Nanobody variants against a Streptomyces SPOR domain-containing protein

The nanobody covers a stretch of beta strands and adjoining loops on its target, a SPOR domain-containing protein from Streptomyces. This surface mixes aromatic and aliphatic side chains with charged ones. Nothing here has been assayed: all structures and effects on binding are model predictions.

Target sequence, possibly one domain of the protein: MSTLTAQMSSDGGPWRLYVVLYGESEWPTARFASGPVPTGADRREALAALGYEVVPGAEWAWIEDSQKPDDDSTPVVLIAAVDVREQEEVTA

Starting nanobody: QWQLVESGGGLVQAGGSLRLSCTASGFRVSSKAMAWYRQTAGNEREWVAFITILGRLPYAKSVKGRFTISRDNAKNTVYLQMNSLKPEDTAVYYCATDGWDPDRDTGRLYWGQGTPVTVSS

Backbone model:
């Protein structure tokens, strides 16, 4: 029952969501069509499809950066992150 | 282009300490999860410590209480302070960061070249 971090980012193009797995080099990912920021429901649905859920009470944190960190004329990169956990298996 | 450069490795006696550094180029260390991994001969790389975007500092059980990950955003550098070193800590230590690979359209780790650490008994 480890707490993990899910991250979602865009640099003006499609939003991309992934779960950071500390022991792995490739991580579960989801993609959204280009357009508005995915809603909370969109994010939960994508996480559920990956087998994860937001930890109860956790809130998304947002960070703004530049594509090139020393050049604030480059596109804005937006990064969101939240604590997640693996969904428990549900049996009938 | 993203670049990670590790330094600070070397030979140290058991019970001693080392501080490893990882300086990043092409991105801010505060905007990504940063990690230290290590690899012994004939084995896969194993996770040692993470510093997440949210400020969590998870450690592998074998190093918890002895190793400390930290970052200095002004120097764009991540550190691994290794105390109470044991011969079992002998490995090549790698800095890593998360990112989106546009060619594979997936999240993955990016690695530095590594810095060797030898702990003699």

Residues are numbered sequentially along each chain, not by an antibody scheme. Each trial makes a substitution in the current lead, the best design so far, which is initially the starting nanobody.

Trial 1 makes S31A, and the binder is predicted to grip the target about as tightly as the current lead does. Ser31 in CDR1 hydrogen-bonds to target Asp65, whereas alanine only grazes target Asp65 and Ile79. That bond appears to contribute little.

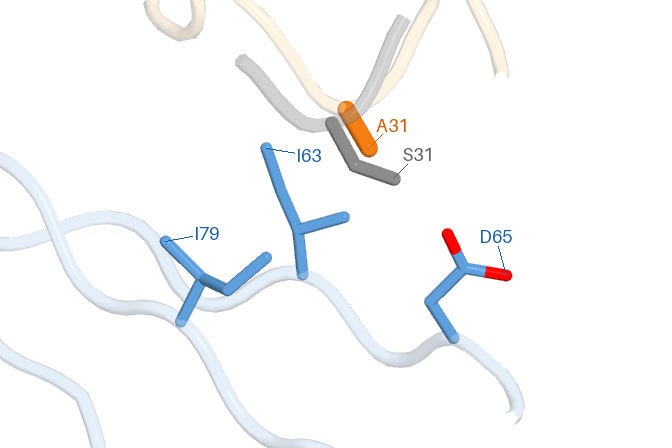
S31A beside target Ile63, Asp65 and Ile79, with the old side chain gray, the new one orange and target residues blue. The close-ups each come from a single predicted structure, whose polar contacts are dashed; only those that persist from model to model count as bonds in the text.

In trial 2, L54F is predicted to disfavor binding. Leu54 in CDR2 rests against target Ala81 and Val82. A rigid ring may fit there less well, but the variant cannot be placed reliably, so its contacts offer no explanation.

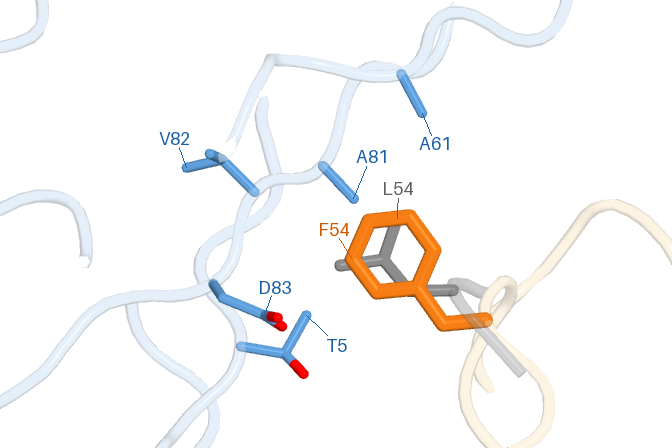
L54F with target Thr5, Ala61, Ala81, Val82 and Asp83.

With R28T in trial 3, the complex is expected to form less readily. Arg28 in CDR1 lies against target Asp65 and Pro69, making a salt bridge with the first and a hydrogen bond to the backbone of the second. Threonine lacks that reach and charge, though the variant's pose is too uncertain to show what is lost.

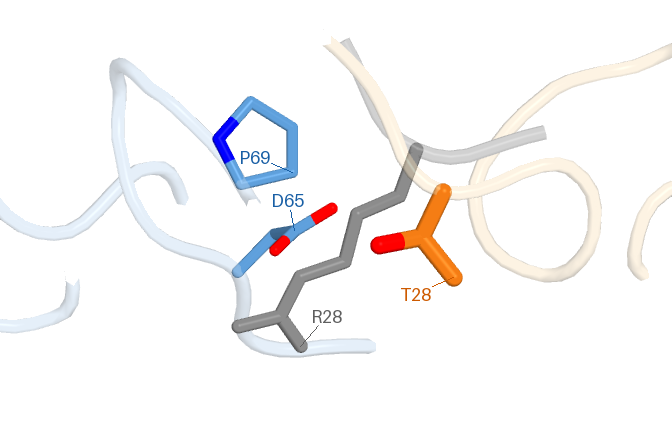
R28T near target Asp65 and Pro69.

Trial 4 tests F27L, whose modelled hold on the target is firmer than the current lead's. Both side chains at this CDR1 position only brush target Pro69. Elsewhere, binder Leu54 gains contact with target Thr5 and binder Thr106 hydrogen-bonds to the backbone of target Trp27, while binder Trp100 loses contact with target Arg31. The benefit may be indirect, through a change in how the loops sit. F27L is carried forward.

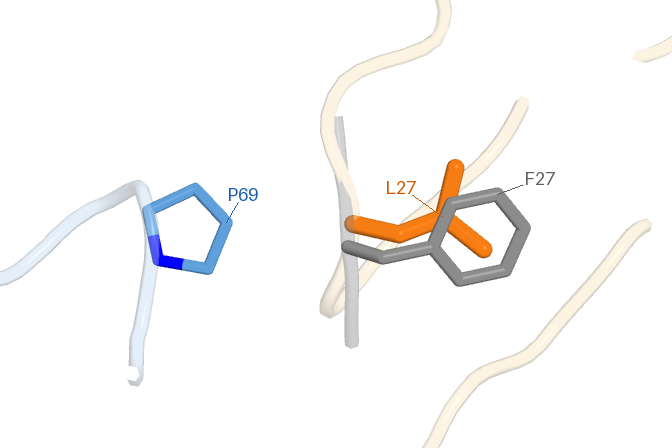
F27L next to target Pro69.

Once F50W is made in trial 5, the binder is predicted to grip far more tightly. Phe50 in CDR2 sits against target Val20 and Tyr22. Tryptophan keeps both contacts and also reaches target Trp27, so its larger ring system probably fills this hydrophobic patch more completely. The gain comes despite a lost hydrogen bond between the backbone of binder Asp105 and target Arg31. F50W joins the current lead.

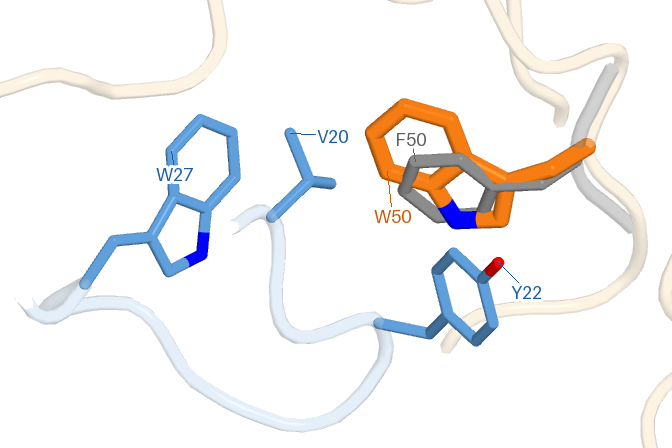
F50W with target Val20, Tyr22 and Trp27.

Trial 6 applies R28T to this new lead, where it is computed to be about neutral for binding. Binder Arg28's salt bridge to target Asp65 and its contacts with target Pro69 give way to a hydrogen bond from threonine to Asp65. The contrast with trial 3 suggests that a better-anchored binder depends less on this arginine. The current lead keeps Arg28.

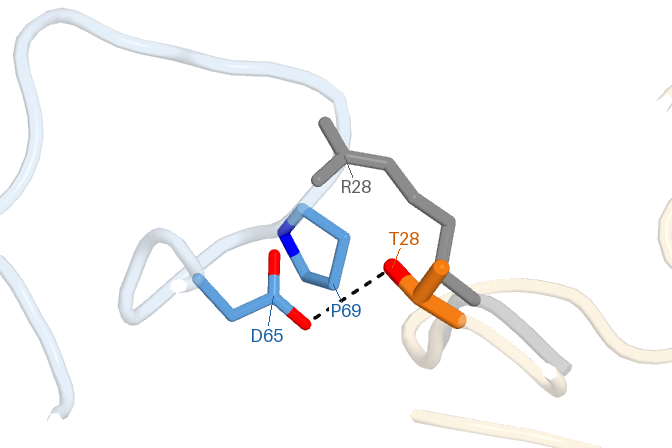
R28T beside target Asp65 and Pro69.

With W50Y in trial 7, the complex is expected to form far less readily. Like phenylalanine, tyrosine touches target Val20 and Tyr22 but misses Trp27. Binder Asp105 also stops packing against target Arg31. Both single-ring residues fare much worse than tryptophan, supporting the idea that reaching target Trp27 matters.

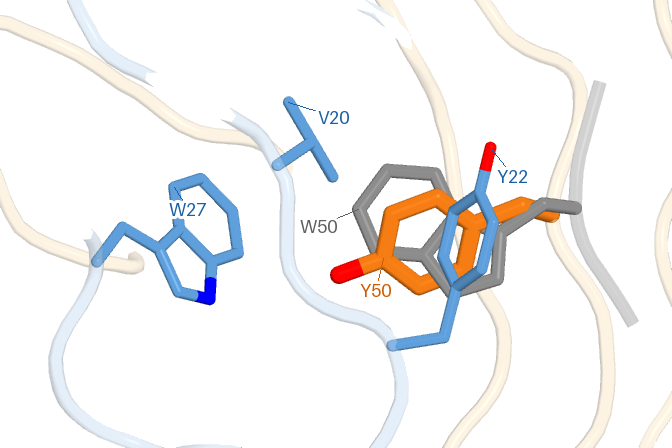
W50Y with target Val20, Tyr22 and Trp27.

Trial 8 tests W100Q, and the predicted hold is far looser. Trp100 in CDR3 lies across target Arg16, Tyr18 and Thr29, whereas glutamine offers only a hydrogen bond to Tyr18. Contacts shift elsewhere too, with gains at target Gly23 and Ser25 and losses at Thr29 and Asp83. A polar link seems a poor replacement for broad aromatic packing on these strands.

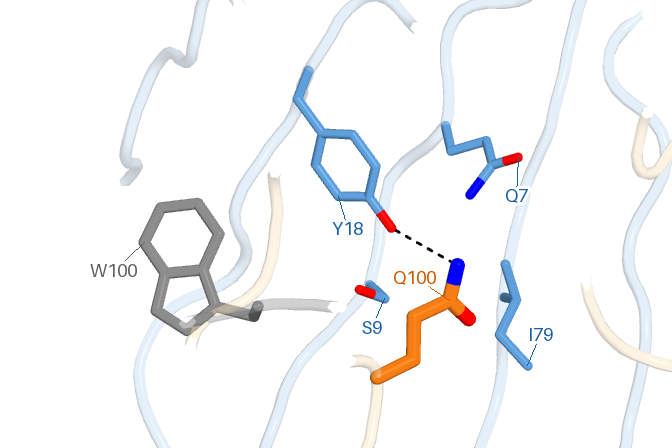
W100Q, with the old binder laid onto the new pose, near target Gln7, Ser9, Tyr18 and Ile79.

Once D98Y is made in trial 9, the binder is predicted to grip far more loosely. Asp98 in CDR3 hydrogen-bonds to target Gln7 and Tyr18 and nestles against Tyr18 and Trp27. Tyrosine keeps the Gln7 bond and adds packing against target Gln7 and Val20, but gives up the Tyr18 bond and the negative charge. The extra contact apparently cannot replace a small, well-placed carboxylate.

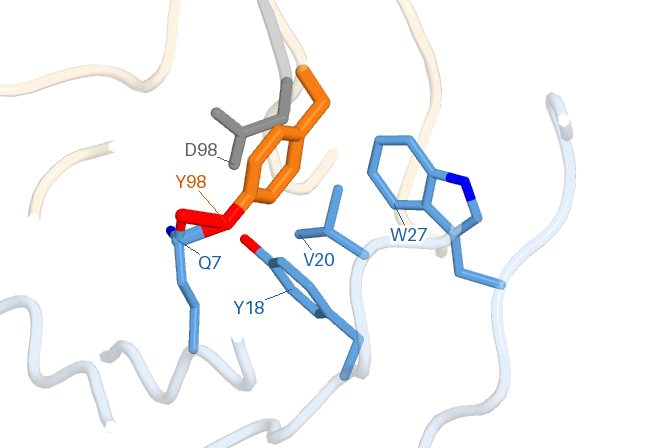
D98Y among target Gln7, Tyr18, Val20 and Trp27.

In trial 10, R108W is modelled as roughly neutral for binding. Arg108 in CDR3 only skims target Trp27, while tryptophan settles against target Ser25 and Glu26. Neighboring binder residues also gain contacts with that loop, but binder Ile53 parts from target Ile79. These changes bring no clear advantage, and Arg108 stays.

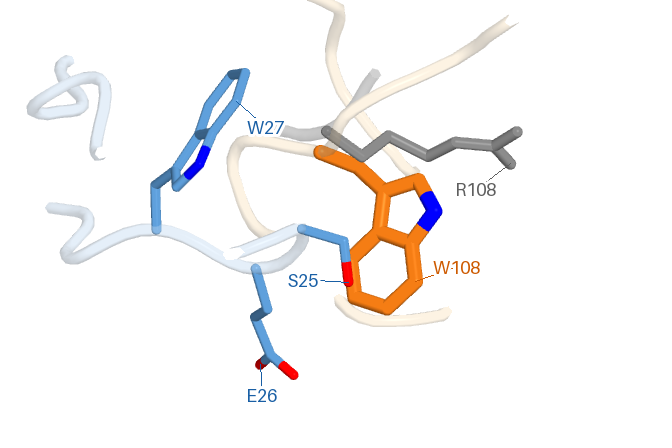
R108W by target Ser25, Glu26 and Trp27.

With W100E in trial 11, the complex is expected to form less readily. Glutamate makes a salt bridge with target Arg16 and a hydrogen bond to target Ser9, but loses tryptophan's packing against target Tyr18 and Thr29. Binder Asp105 also pairs with Arg16. These charge pairs may explain why the penalty is smaller than with glutamine, although neither replacement matches the aromatic ring.

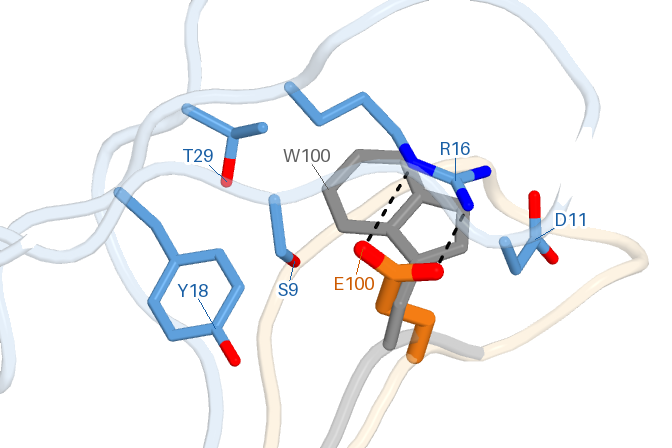
W100E with target Ser9, Asp11, Arg16, Tyr18 and Thr29.

Trial 12 tests R108K, whose computed hold is neither clearly firmer nor looser than the current lead's. Arginine has only marginal contact with target Trp27, and lysine is similarly peripheral to target Ser25 and Trp27. Together with trial 10, this suggests a tolerant position. The substitution is not kept.

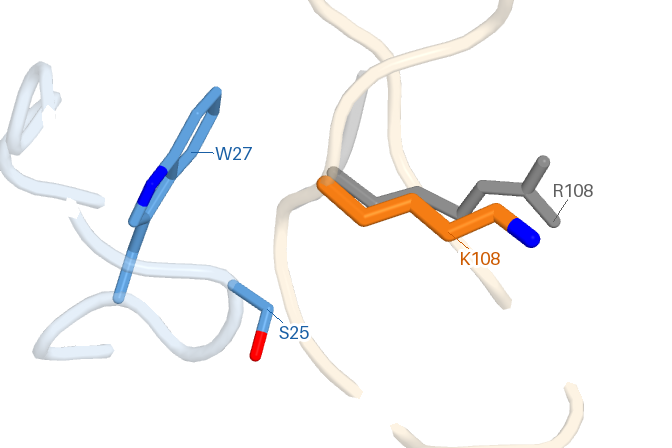
R108K near target Ser25 and Trp27.

Once T106I is made in trial 13, the binder is predicted to grip more tightly. Thr106 in CDR3 hydrogen-bonds to target Thr29, while isoleucine instead leans on target Glu26. Binder Arg108 also comes against Glu26, and binder Leu109 gains a backbone-to-backbone hydrogen bond with target Ser25. CDR3 plausibly sits more snugly along this target loop, outweighing the lost bond. T106I is carried forward.

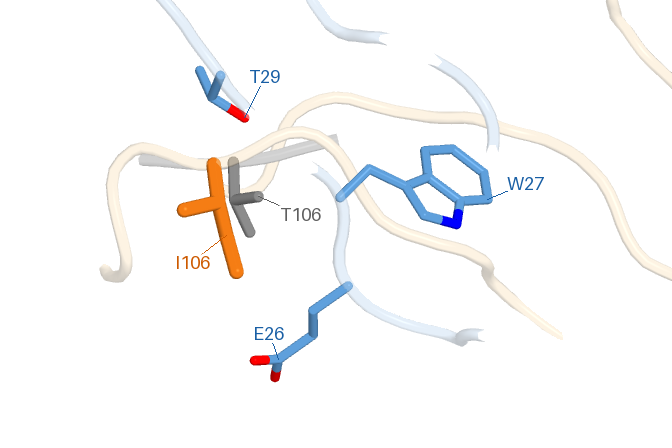
T106I beside target Glu26, Trp27 and Thr29.

In trial 14, D98F is predicted to disfavor binding strongly. Phenylalanine still lies against target Tyr18 and Trp27, but cannot make aspartate's hydrogen bonds to target Gln7 and Tyr18. Elsewhere, binder Thr52 loses contact with target Tyr22 and framework Trp47 meets target Gly23. Aromatic neighbors evidently do not make this a good site for another ring.

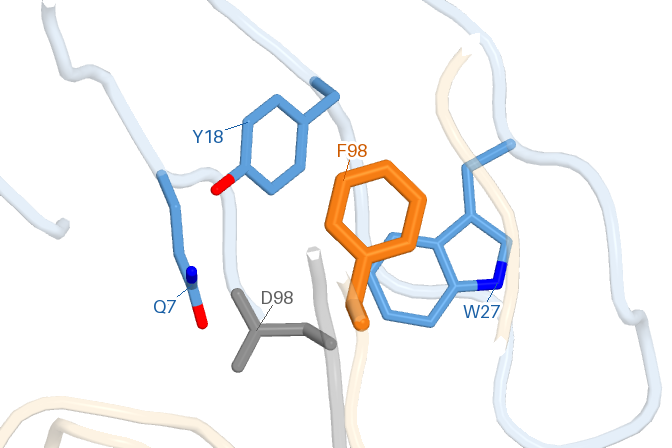
D98F with target Gln7, Tyr18 and Trp27.

With S31K in trial 15, the complex is expected to form about as readily. Lysine stays against target Asp65 but trades serine's hydrogen bond to it for one to the backbone of target Glu64. Binder Arg28 meanwhile loses its packing against Asp65. The added positive charge has no evident net benefit, and Ser31 stays.

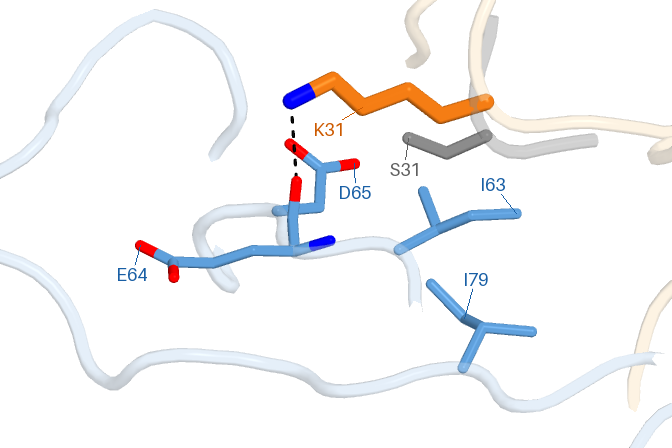
S31K near target Ile63, Glu64, Asp65 and Ile79.

Trial 16 tests R28T with T106I now in place, and the modelled hold is much the same as the current lead's. Threonine again hydrogen-bonds to target Asp65, giving up arginine's salt bridge and its contacts with target Pro69. As in trial 6, the rest of the interface seems able to bear the loss. The current lead is unchanged.

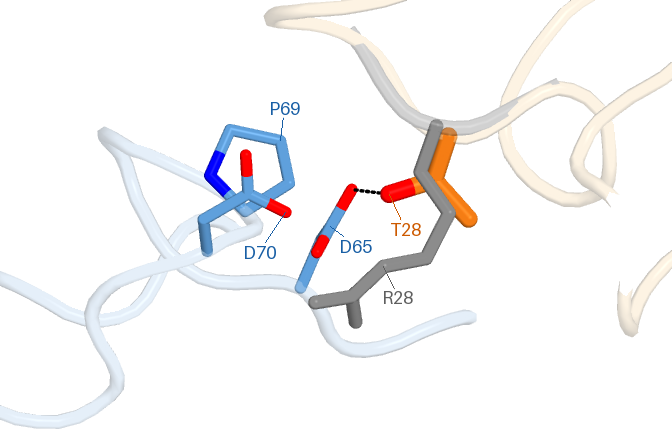
R28T with target Asp65, Pro69 and Asp70.

Once D98R is made in trial 17, the binder is predicted to grip far more loosely. Arginine remains against target Tyr18 and Trp27 but lacks the hydrogen bonds to target Gln7 and Tyr18. Binder Trp100 also loses contact with target Thr29, and the backbone of binder Gly107 loses its bonds to target Trp27 and Thr29. The long, positive side chain probably unsettles the surrounding CDR3.

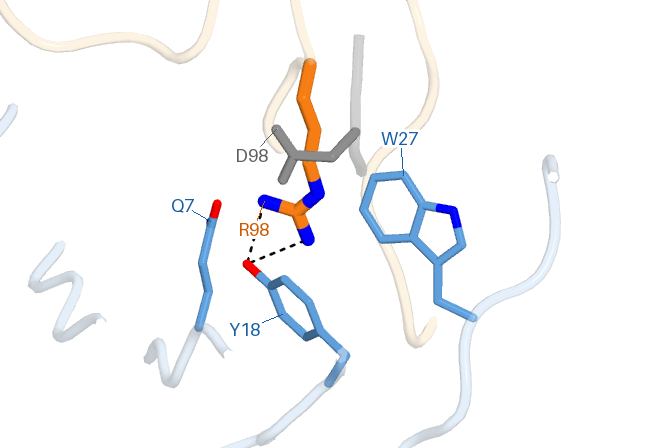
D98R among target Gln7, Tyr18 and Trp27.

The best design overall is F27L/F50W/T106I, which is predicted to bind far better than the starting nanobody.

Its sequence: QWQLVESGGGLVQAGGSLRLSCTASGLRVSSKAMAWYRQTAGNEREWVAWITILGRLPYAKSVKGRFTISRDNAKNTVYLQMNSLKPEDTAVYYCATDGWDPDRDIGRLYWGQGTPVTVSS

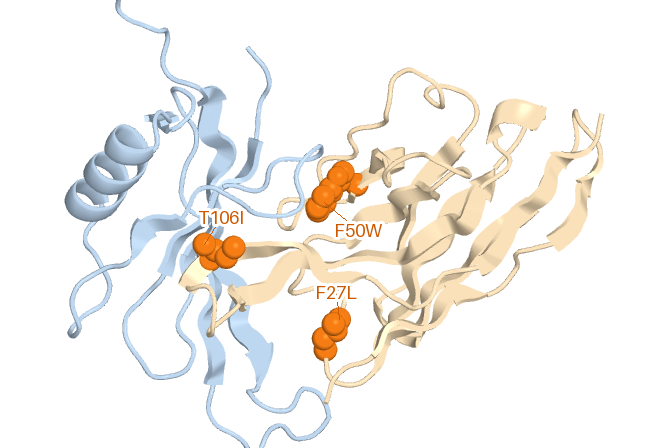
The whole final complex, with the target pale blue, the binder pale orange and the F27L/F50W/T106I side chains as orange spheres.

Against this target, the predictions favor an interface built on binder positions 50, 98 and 100. Position 50 does best with tryptophan, which spans target Val20, Tyr22 and Trp27. Position 98 favors aspartate, hydrogen-bonded to target Gln7 and Tyr18. Every replacement tried there is larger, lacks the negative charge and loses the Tyr18 bond, so those causes cannot be separated. Position 100 favors tryptophan laid over target Arg16, Tyr18, Thr29 and Arg31.

Around this core, the predictions prefer isoleucine to threonine at binder position 106, and leucine to phenylalanine at 27 and 54, though the reasons at those last two are unclear. Positions 31 and 108 tolerate the substitutions tried, and binder Arg28 outperforms threonine only in the starting design. The main things to avoid are a single-ring aromatic at 50, a bulky side chain at 98 and a polar or acidic replacement at 100, even where these bring new contacts.